# Interface substitutions in an antibody Fv modelled against an ArsR-family regulator

Target, an ArsR-family DNA-binding transcriptional regulator from Acetoanaerobium noterae: MDSNTPTSTVLKPDKYNHLSKVCKALSSPKRLLIIDLICDGPKPVEKIANRSGMTIANTSQHLQTLLEAKFVKFEKKGLYSIYRLSNPAVENILHNIQDL

Starting Fv: VH: DVQLQESGPSLVKPSQTLSLTCSVTGDSITELDISWIRKFPGNRLEYMGFVFDEENIYYNPSLKSRISITRDTSKNQYYLDLNSVTTEDTATYYCANYAGNYWGQGTLVTVSA VL: DIVLTQSPATLSVTPGNSVSLSCRASQSIRTRLHWYQQKSHESPRLLIKYASELLSGIPSRFSGSGSGTDFTLSINSVETEDFGMYFCQQRYTTNRTFGGGTKLEIK

This is the structural model for those sequences.
């Protein structure tokens, strides 16, 4: 977010559209809770819903938003549909925000 | 309730490959990502690496040329291979989940001629 | 390479007294520090995550504090089952370094 460069005009706004979408995915207490819940390991949607106090349908909608922003990914293990952090760095993102 | 159990040889000769298995049993076994940790004589702990999935595997840089961590999710088993061992690899080897709140009992591996 | 330095190496205490164990990081790790206890012939047990978050089932006499480079594990009114080794672990980088440990022993 480098708004003050000497050569600056509005040069590459399309990367900020993507970054804004990523930040919007985090602008929900429920989605932050979901990320925190799966920091301990992958979980099926039912367990995420149970622990977050949401319906399975509402939980799935939030997970879809996180998936589109690449904070989580979906994995099928046998009969289970499992959501996990997309990579270990997402844990650091959550806790960096908490440290502000 | 989750149980992790390390298995493999307790004695390995120098220059050979140390191969260990972590078996995961209990409820919620699909909810674990596995790490390997070892404790040397003298109580020093070393994080060896972890596996999330085949795209997200971490190896400690000090071991990177010698270590392989893999998984077989159909068996709920996770594997550690450490190549070209020396006596400096004598340690108690643990598997633990990535979060660190479930640990196996540990297995002592001695590297000796 | 983030180095964690634990002090003291050994801490002798009479049960009922309170103690503080120190962990110092070679660079800021914000709050990414876990504390483990390991008793003789047992596996490590996670006590505190992220500097101050006490795990469920861990007695409330344990607490953690600190951020940046200086971290403390406190045990209020040490009990006989608390003796053993204590390790800090940084989780700021994927290299997950451990401290050298503090042995808590009966005085």

The target site spans the C39–P44 segment and nearby K47, strand residues from K73 to R84, and a mostly helical stretch from N87 to D99. Heavy CDR-H1 lies by the first of these, CDR-H2 meets the strands and target P88, and light CDR-L1 and CDR-L2 face the helix from target E91 to D99. Numbering is sequential along each chain.

All structures and effects on binding are model predictions, untested by experiment. Each mutant is built on and compared with the reference, the best design up to that point.

## CDR-H2, CDR-H3 and CDR-L1

Heavy F50Q with light R32G ranks lower than the starting Fv. In the reference, heavy F50 rests on target P88, while light R32 hydrogen-bonds to target N92 and N96, lies against H95 and pairs with D99. Glutamine lacks the aromatic face and glycine has no side chain. The mutant cannot be placed reliably, and either loss could be responsible.

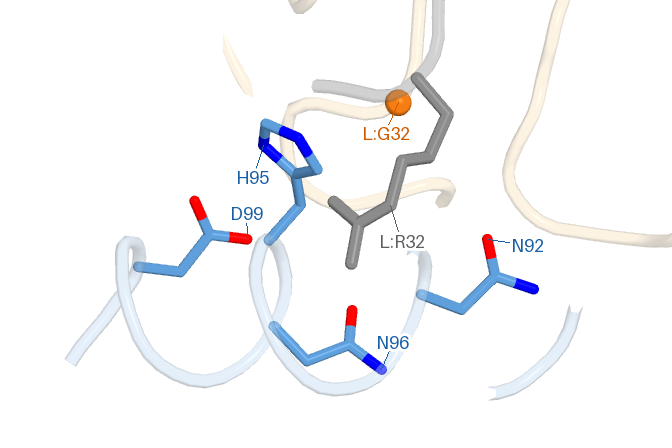
Light R32G near target N92, H95, N96 and D99, with the old side chain gray, the new residue orange and the target blue. In every panel, a dashed line is a polar contact in that particular model; the text follows the consensus of the predictions, so the two can differ.

Heavy D53N/Y98M/A99E is also disfavored by the calculation, and its pose is uncertain. The substitutions remove the charge that pairs with target K73 and the tyrosine that hydrogen-bonds to target E91, and put an acid where alanine touched target D40. Each is a plausible liability, but their effects are not separated.

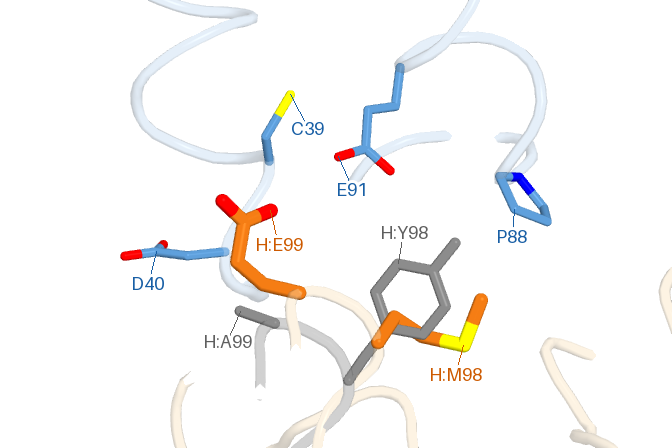
Heavy A99E and Y98M with target C39, D40, P88 and E91.

## CDR-H1 and the surface around target P42

Heavy D33G is predicted to be neutral and is not retained. The aspartate's contact with target P42 and salt bridge to R84 disappear, and the pose shifts. Heavy I29 reaches P42, while heavy E31 loses target K47 and heavy F52 loses its backbone hydrogen bond to R84. The aspartate appears dispensable in this background.

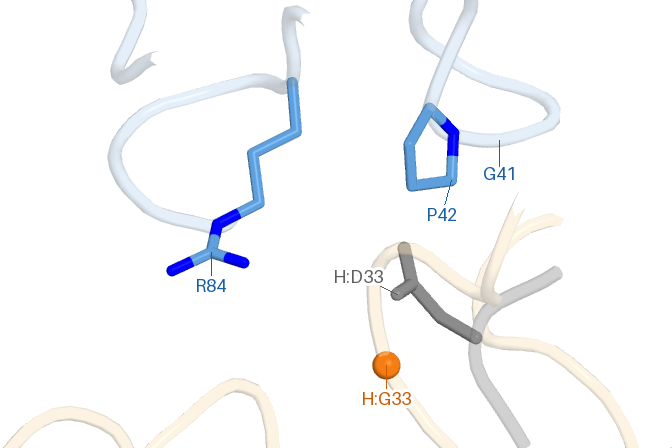
Heavy D33G beside target G41, P42 and R84.

Combining heavy L32F with light R30W leaves the rank essentially unchanged. Heavy residue 32 trades a glancing contact with target P42 for one with R84, and the tryptophan lies against target D99 as the arginine did. Heavy T30 and E31 gain hydrogen bonds to target E75, but E31 leaves P42 and K47, so gains and losses may cancel.

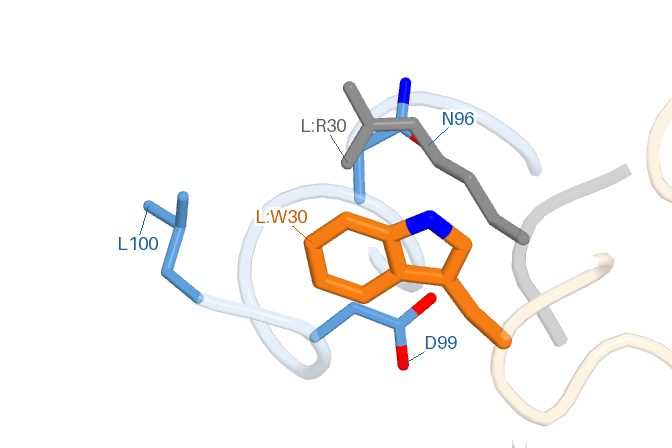
Light R30W with target N96, D99 and L100.

Predicted affinity is higher for heavy D33N, which becomes the reference. Instead of pairing with target R84, residue 33 hydrogen-bonds to the backbone of target C39 and, through its own backbone, to that of D40. An amide can donate a hydrogen bond where a carboxylate cannot, which may explain why it helps when glycine does not. The loop also adjusts: heavy D27 replaces E31 as the partner of target K47, E31 pairs with target K77, and heavy I29 meets target Y80. Light K49 loses its salt bridge to target D40.

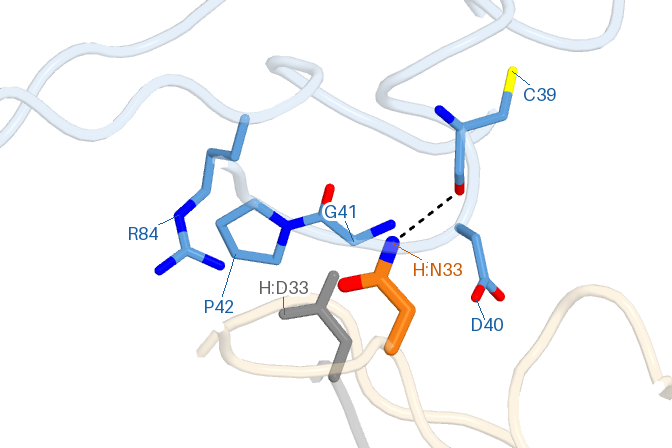
Heavy D33N among target C39, D40, G41, P42 and R84.

Heavy I29S makes no appreciable difference to the rank. Isoleucine sits against target P44 and Y80, whereas serine only grazes P44. This hydrophobic contact seems to contribute little here, and the reference stands.

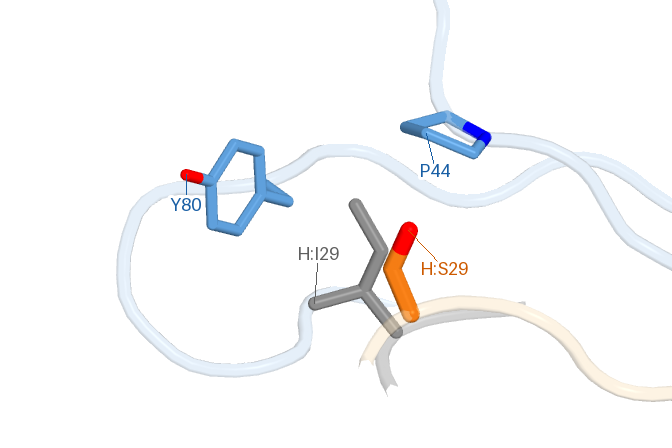
Heavy I29S next to target P44 and Y80.

The calculation is similarly indifferent to heavy L32I. Leucine skims target D40, G41 and P42, and isoleucine skims D40 and G41. Moving the branch point probably matters little for a side chain so loosely engaged.

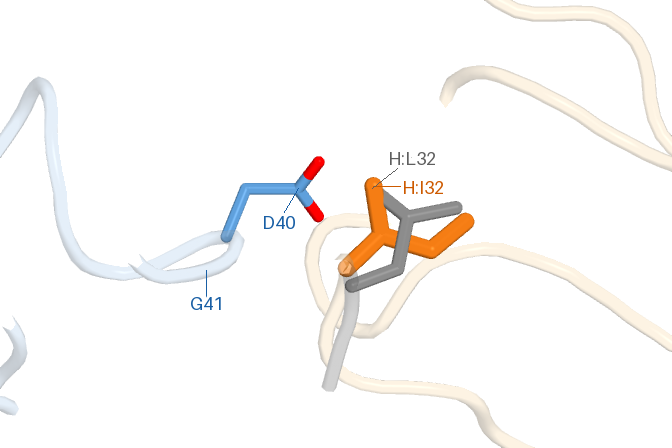
Heavy L32I with target D40 and G41.

Heavy T30W/F52V with light R30H is far less likely to bind, by the model, and yields no dependable pose. Tryptophan adds bulk where threonine brushed target P42–P44 and K47, valine removes the ring lying on target N87 and P88, and histidine replaces the arginine against target D99. Crowding or lost packing could explain the drop, though no single substitution can be blamed.

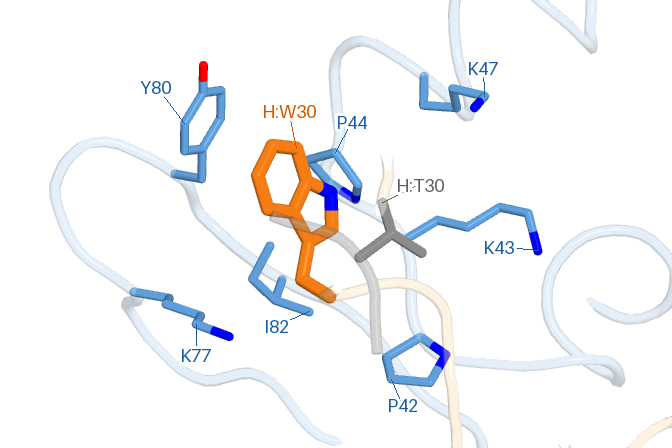
Heavy T30W with target P42, K43, P44, K47, K77, Y80 and I82.

## The helical face from target P88 to D99

Heavy F50Y with light R96Y ranks about level with the reference and is not adopted. Heavy Y50 preserves the aromatic contact with target P88, but light Y96 offers nothing in place of the salt bridge to target E91. Heavy N33 also loses its hold on target C39 and D40. The contacts do not explain why these losses cost so little.

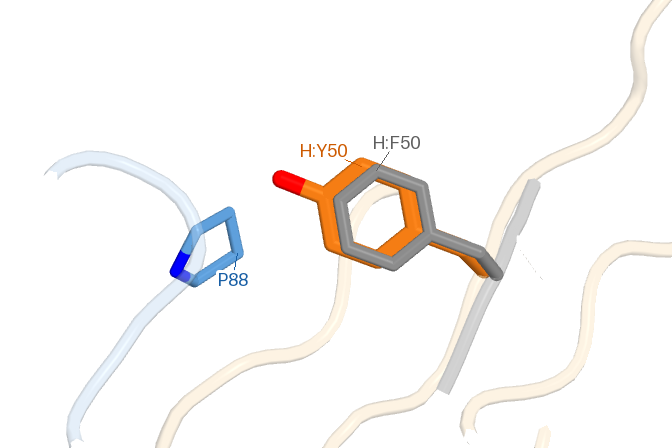
Heavy F50Y against target P88.

Light R30G is predicted to be beneficial and is carried forward. The arginine lay against target D99 without a salt bridge, and glycine makes only marginal contact. No new interaction accounts for the gain. Glycine may ease the conformation of CDR-L1 or relieve crowding, which would be consistent with the lack of benefit from the mutant containing light R30W.

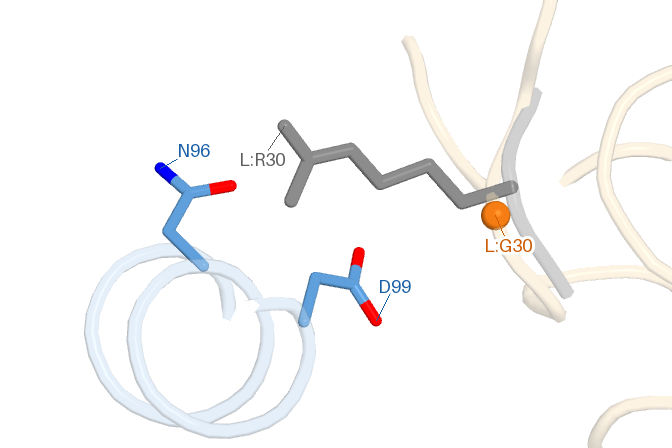
Light R30G near target N96 and D99.

## The heavy-chain loops around target R84

The heavy E31Q/N33T mutant ranks lower. Heavy E31, which in this reference pairs with target K77 and R84, gives way to a glutamine that contacts target P42 and P44 and hydrogen-bonds to K47. Threonine keeps the backbone bond to target D40 but lacks the asparagine's packing there and its bond to C39. With neither position acidic, the loop may be a poorer match for R84.

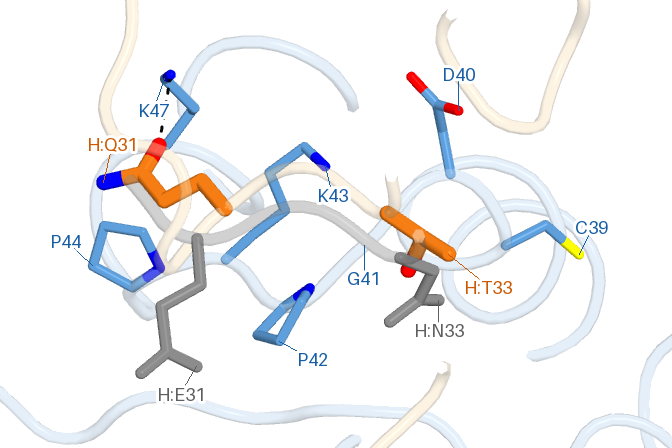
Heavy E31Q and N33T with target C39–P44 and K47.

Predicted affinity is much lower with heavy F52L alone. Leucine still contacts target N87 and P88, but the backbone hydrogen bond from residue 52 to target R84 is lost. Because that bond involves the main chain, its loss suggests that the smaller side chain seats CDR-H2 differently in this background.

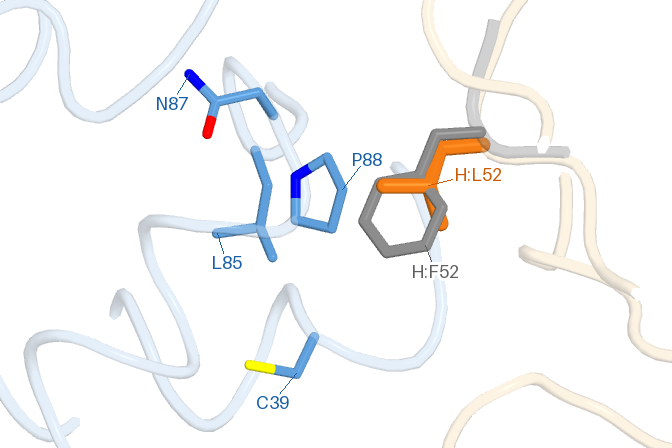
Heavy F52L with target C39, L85, N87 and P88.

Heavy D53E is strongly disfavored by the calculation. The aspartate forms a salt bridge with target K73, whereas the glutamate mutant has no well-defined placement. Since the charge is conserved, the added length is the likely problem. The earlier mutant containing D53N, which keeps the length but loses the charge, also ranked lower, although with other changes present.

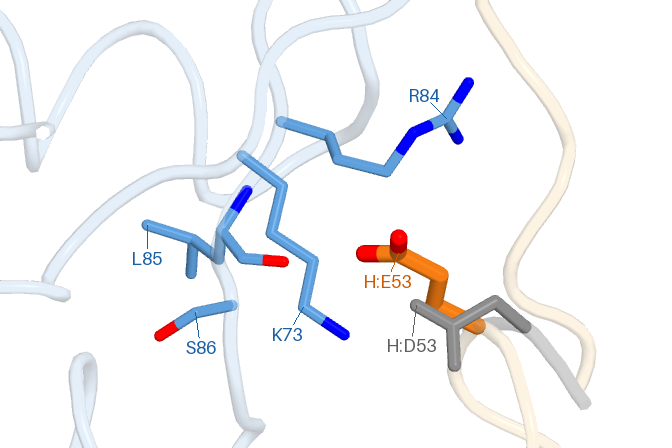
Heavy D53E near target K73, R84, L85 and S86.

Heavy E31L/N33D ranks higher and becomes the reference. Leucine gives up the glutamate's salt bridges and only brushes target K77, while the restored D33 exchanges the C39 and D40 contacts for a salt bridge to target R84. Heavy L32 now settles against target P42, E75 and R84. These gains apparently outweigh lost polar contacts from heavy E55, N56 and Y98 to target K73, S86 and E91, respectively. Asparagine was preferred to aspartate alongside E31, so the best choice at 33 seems to depend on residue 31.

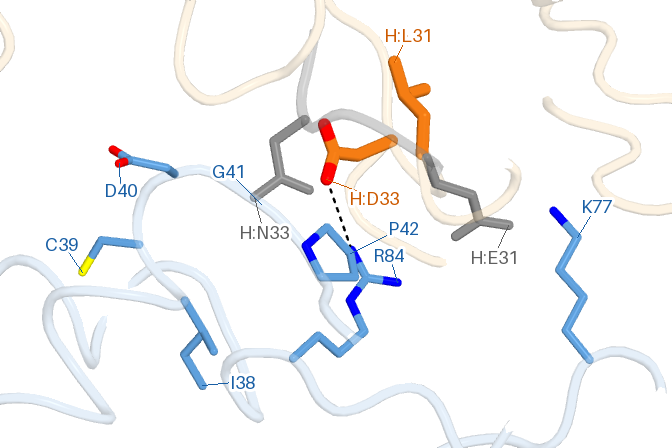
Heavy N33D and E31L with target I38–P42, K77 and R84.

Heavy N56V/N97R with light G30N is predicted to be strongly deleterious. Valine sits only loosely where asparagine lay against target N87 and P88, and the arginine skirts target D40–P42 without forming a salt bridge. Light N30 does gain a hydrogen bond to target D99. Meanwhile heavy L32, D33 and F52 lose interactions with target R84, and heavy D53 pairs with it instead. This reorganization may underlie the penalty, but its source among the substitutions is unresolved.

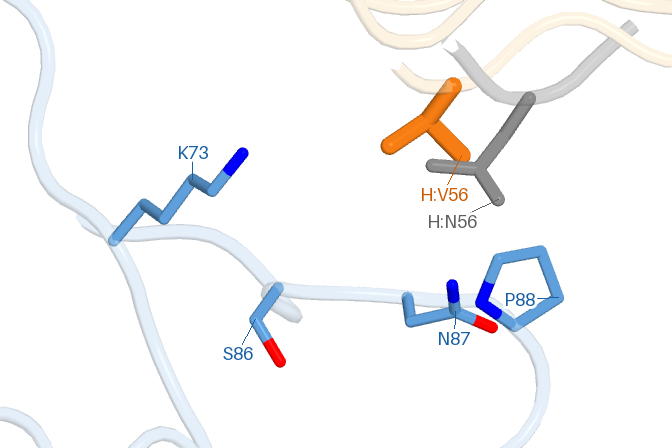
Heavy N56V with target K73, S86, N87 and P88.

## The light-chain loops and CDR-H2

Light R32K is neutral by the calculation, so arginine stays. Lysine retains the salt bridge to target D99 and the hydrogen bond to N96, but merely rests against N92 and loses H95. A long, positive side chain appears sufficient here.

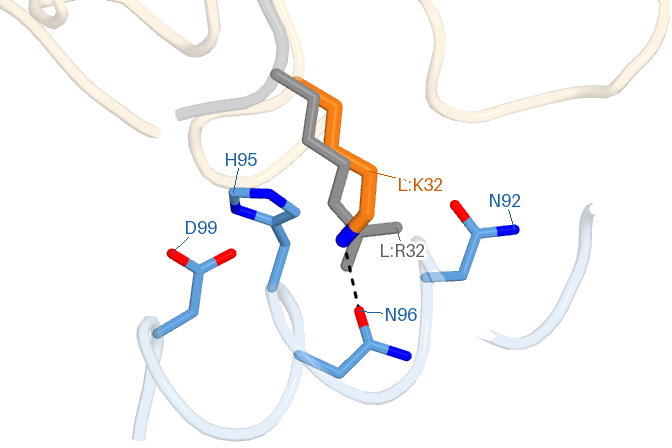
Light R32K facing target N92, H95, N96 and D99.

Heavy F52L with light L54S ranks about the same as the reference, which is kept. Light residue 54 has no persistent target contact in either form. Heavy L52 loses the ring's packing on target R84 and L85 but, this time, preserves the backbone hydrogen bond to R84. Heavy L31 takes over target P42 and E75 from L32, and heavy T30 gains a backbone bond to target K77. The contrast with F52L alone may reflect the L31/D33 background, although a role for L54S cannot be excluded.

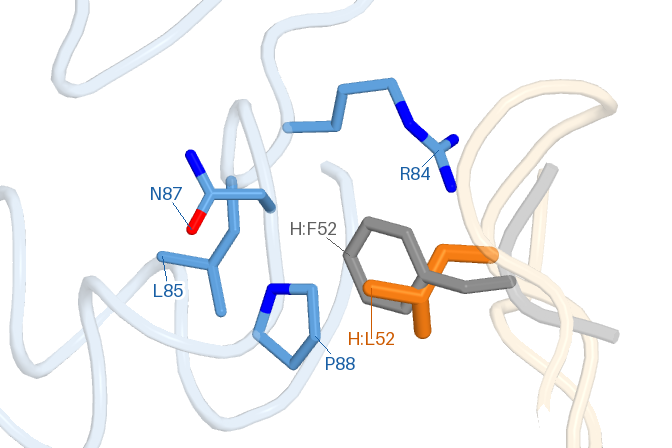
Heavy F52L beside target R84, L85, N87 and P88.

Heavy I29S/F52L with light R91G is more likely to bind, by the model, and is adopted. Serine retains isoleucine's contact with target Y80, adds P44 and hydrogen-bonds to K47, while heavy S28 gains a hydrogen bond to Y80. Heavy L52 again keeps its backbone bond to target R84, and L31 again replaces L32 at target P42. Light R91 was only loosely near target E91 and N92, so glycine sacrifices little. Neither heavy substitution helped in earlier mutants and R91G is not tested alone, so the benefit belongs to the combination.

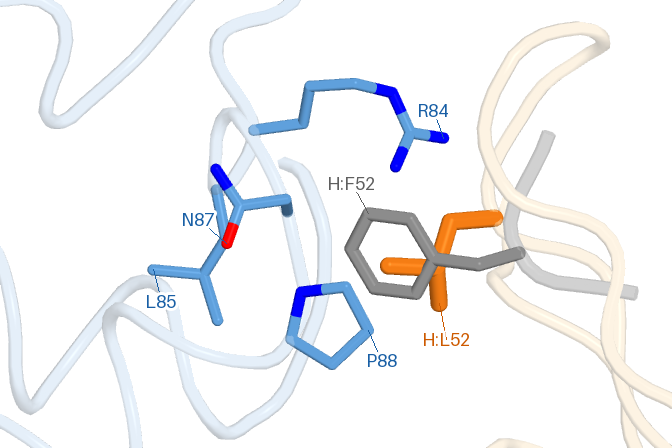
Heavy F52L in this mutant, with target R84, L85, N87 and P88.

## The resulting interface

This last mutant is the best design overall, ranking far higher than the starting Fv with a confidently modelled interface. It carries heavy I29S/E31L/F52L and light R30G/R91G, with heavy residue 33 back to aspartate.

Final Fv: VH: DVQLQESGPSLVKPSQTLSLTCSVTGDSSTLLDISWIRKFPGNRLEYMGFVLDEENIYYNPSLKSRISITRDTSKNQYYLDLNSVTTEDTATYYCANYAGNYWGQGTLVTVSA VL: DIVLTQSPATLSVTPGNSVSLSCRASQSIGTRLHWYQQKSHESPRLLIKYASELLSGIPSRFSGSGSGTDFTLSINSVETEDFGMYFCQQGYTTNRTFGGGTKLEIK

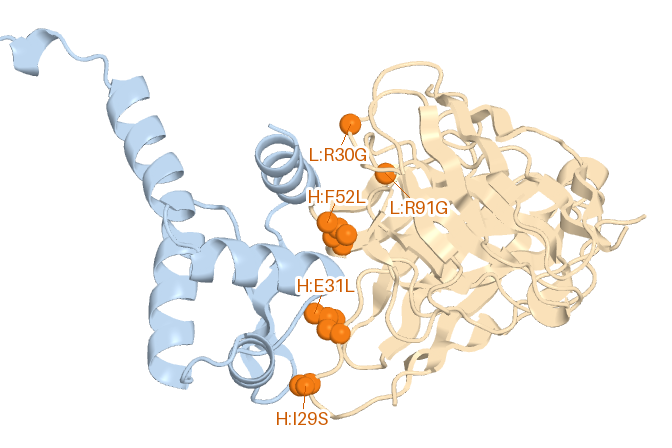
The final complex, with the target pale blue, the Fv pale orange and side chains that differ from the start shown as orange spheres.

The predictions favor acidic side chains facing the target's basic residues: heavy D33 at R84, D53 at K73 and R84, E55 at K73 and D27 at K47. Length appears critical at heavy 53, where glutamate should be avoided. Around target P42, E75 and I82 they favor leucine at heavy 31 together with D33, and the best design presents serines at heavy 28 and 29 to target Y80 and K47.

Target N87 and P88 are met by an aromatic residue at heavy 50, asparagine at heavy 56 and a hydrophobic residue at heavy 52. Leucine serves at 52 only in the mutants that retain the backbone bond to R84. Along the helix, the predictions favor keeping tyrosines at heavy 98 and light 50 for target E91, arginine or lysine at light 32 for target N92–D99, and glycine at light 30.

Tryptophan at heavy 30, valine at heavy 52 or 56, arginine at heavy 97, glutamate at heavy 99 and glycine at light 32 warrant caution, though each appears only within a disfavored combination. Because predicted preferences at heavy 33 and 52 change with the rest of the sequence, these positions are best chosen together with the neighboring CDR-H1 residues.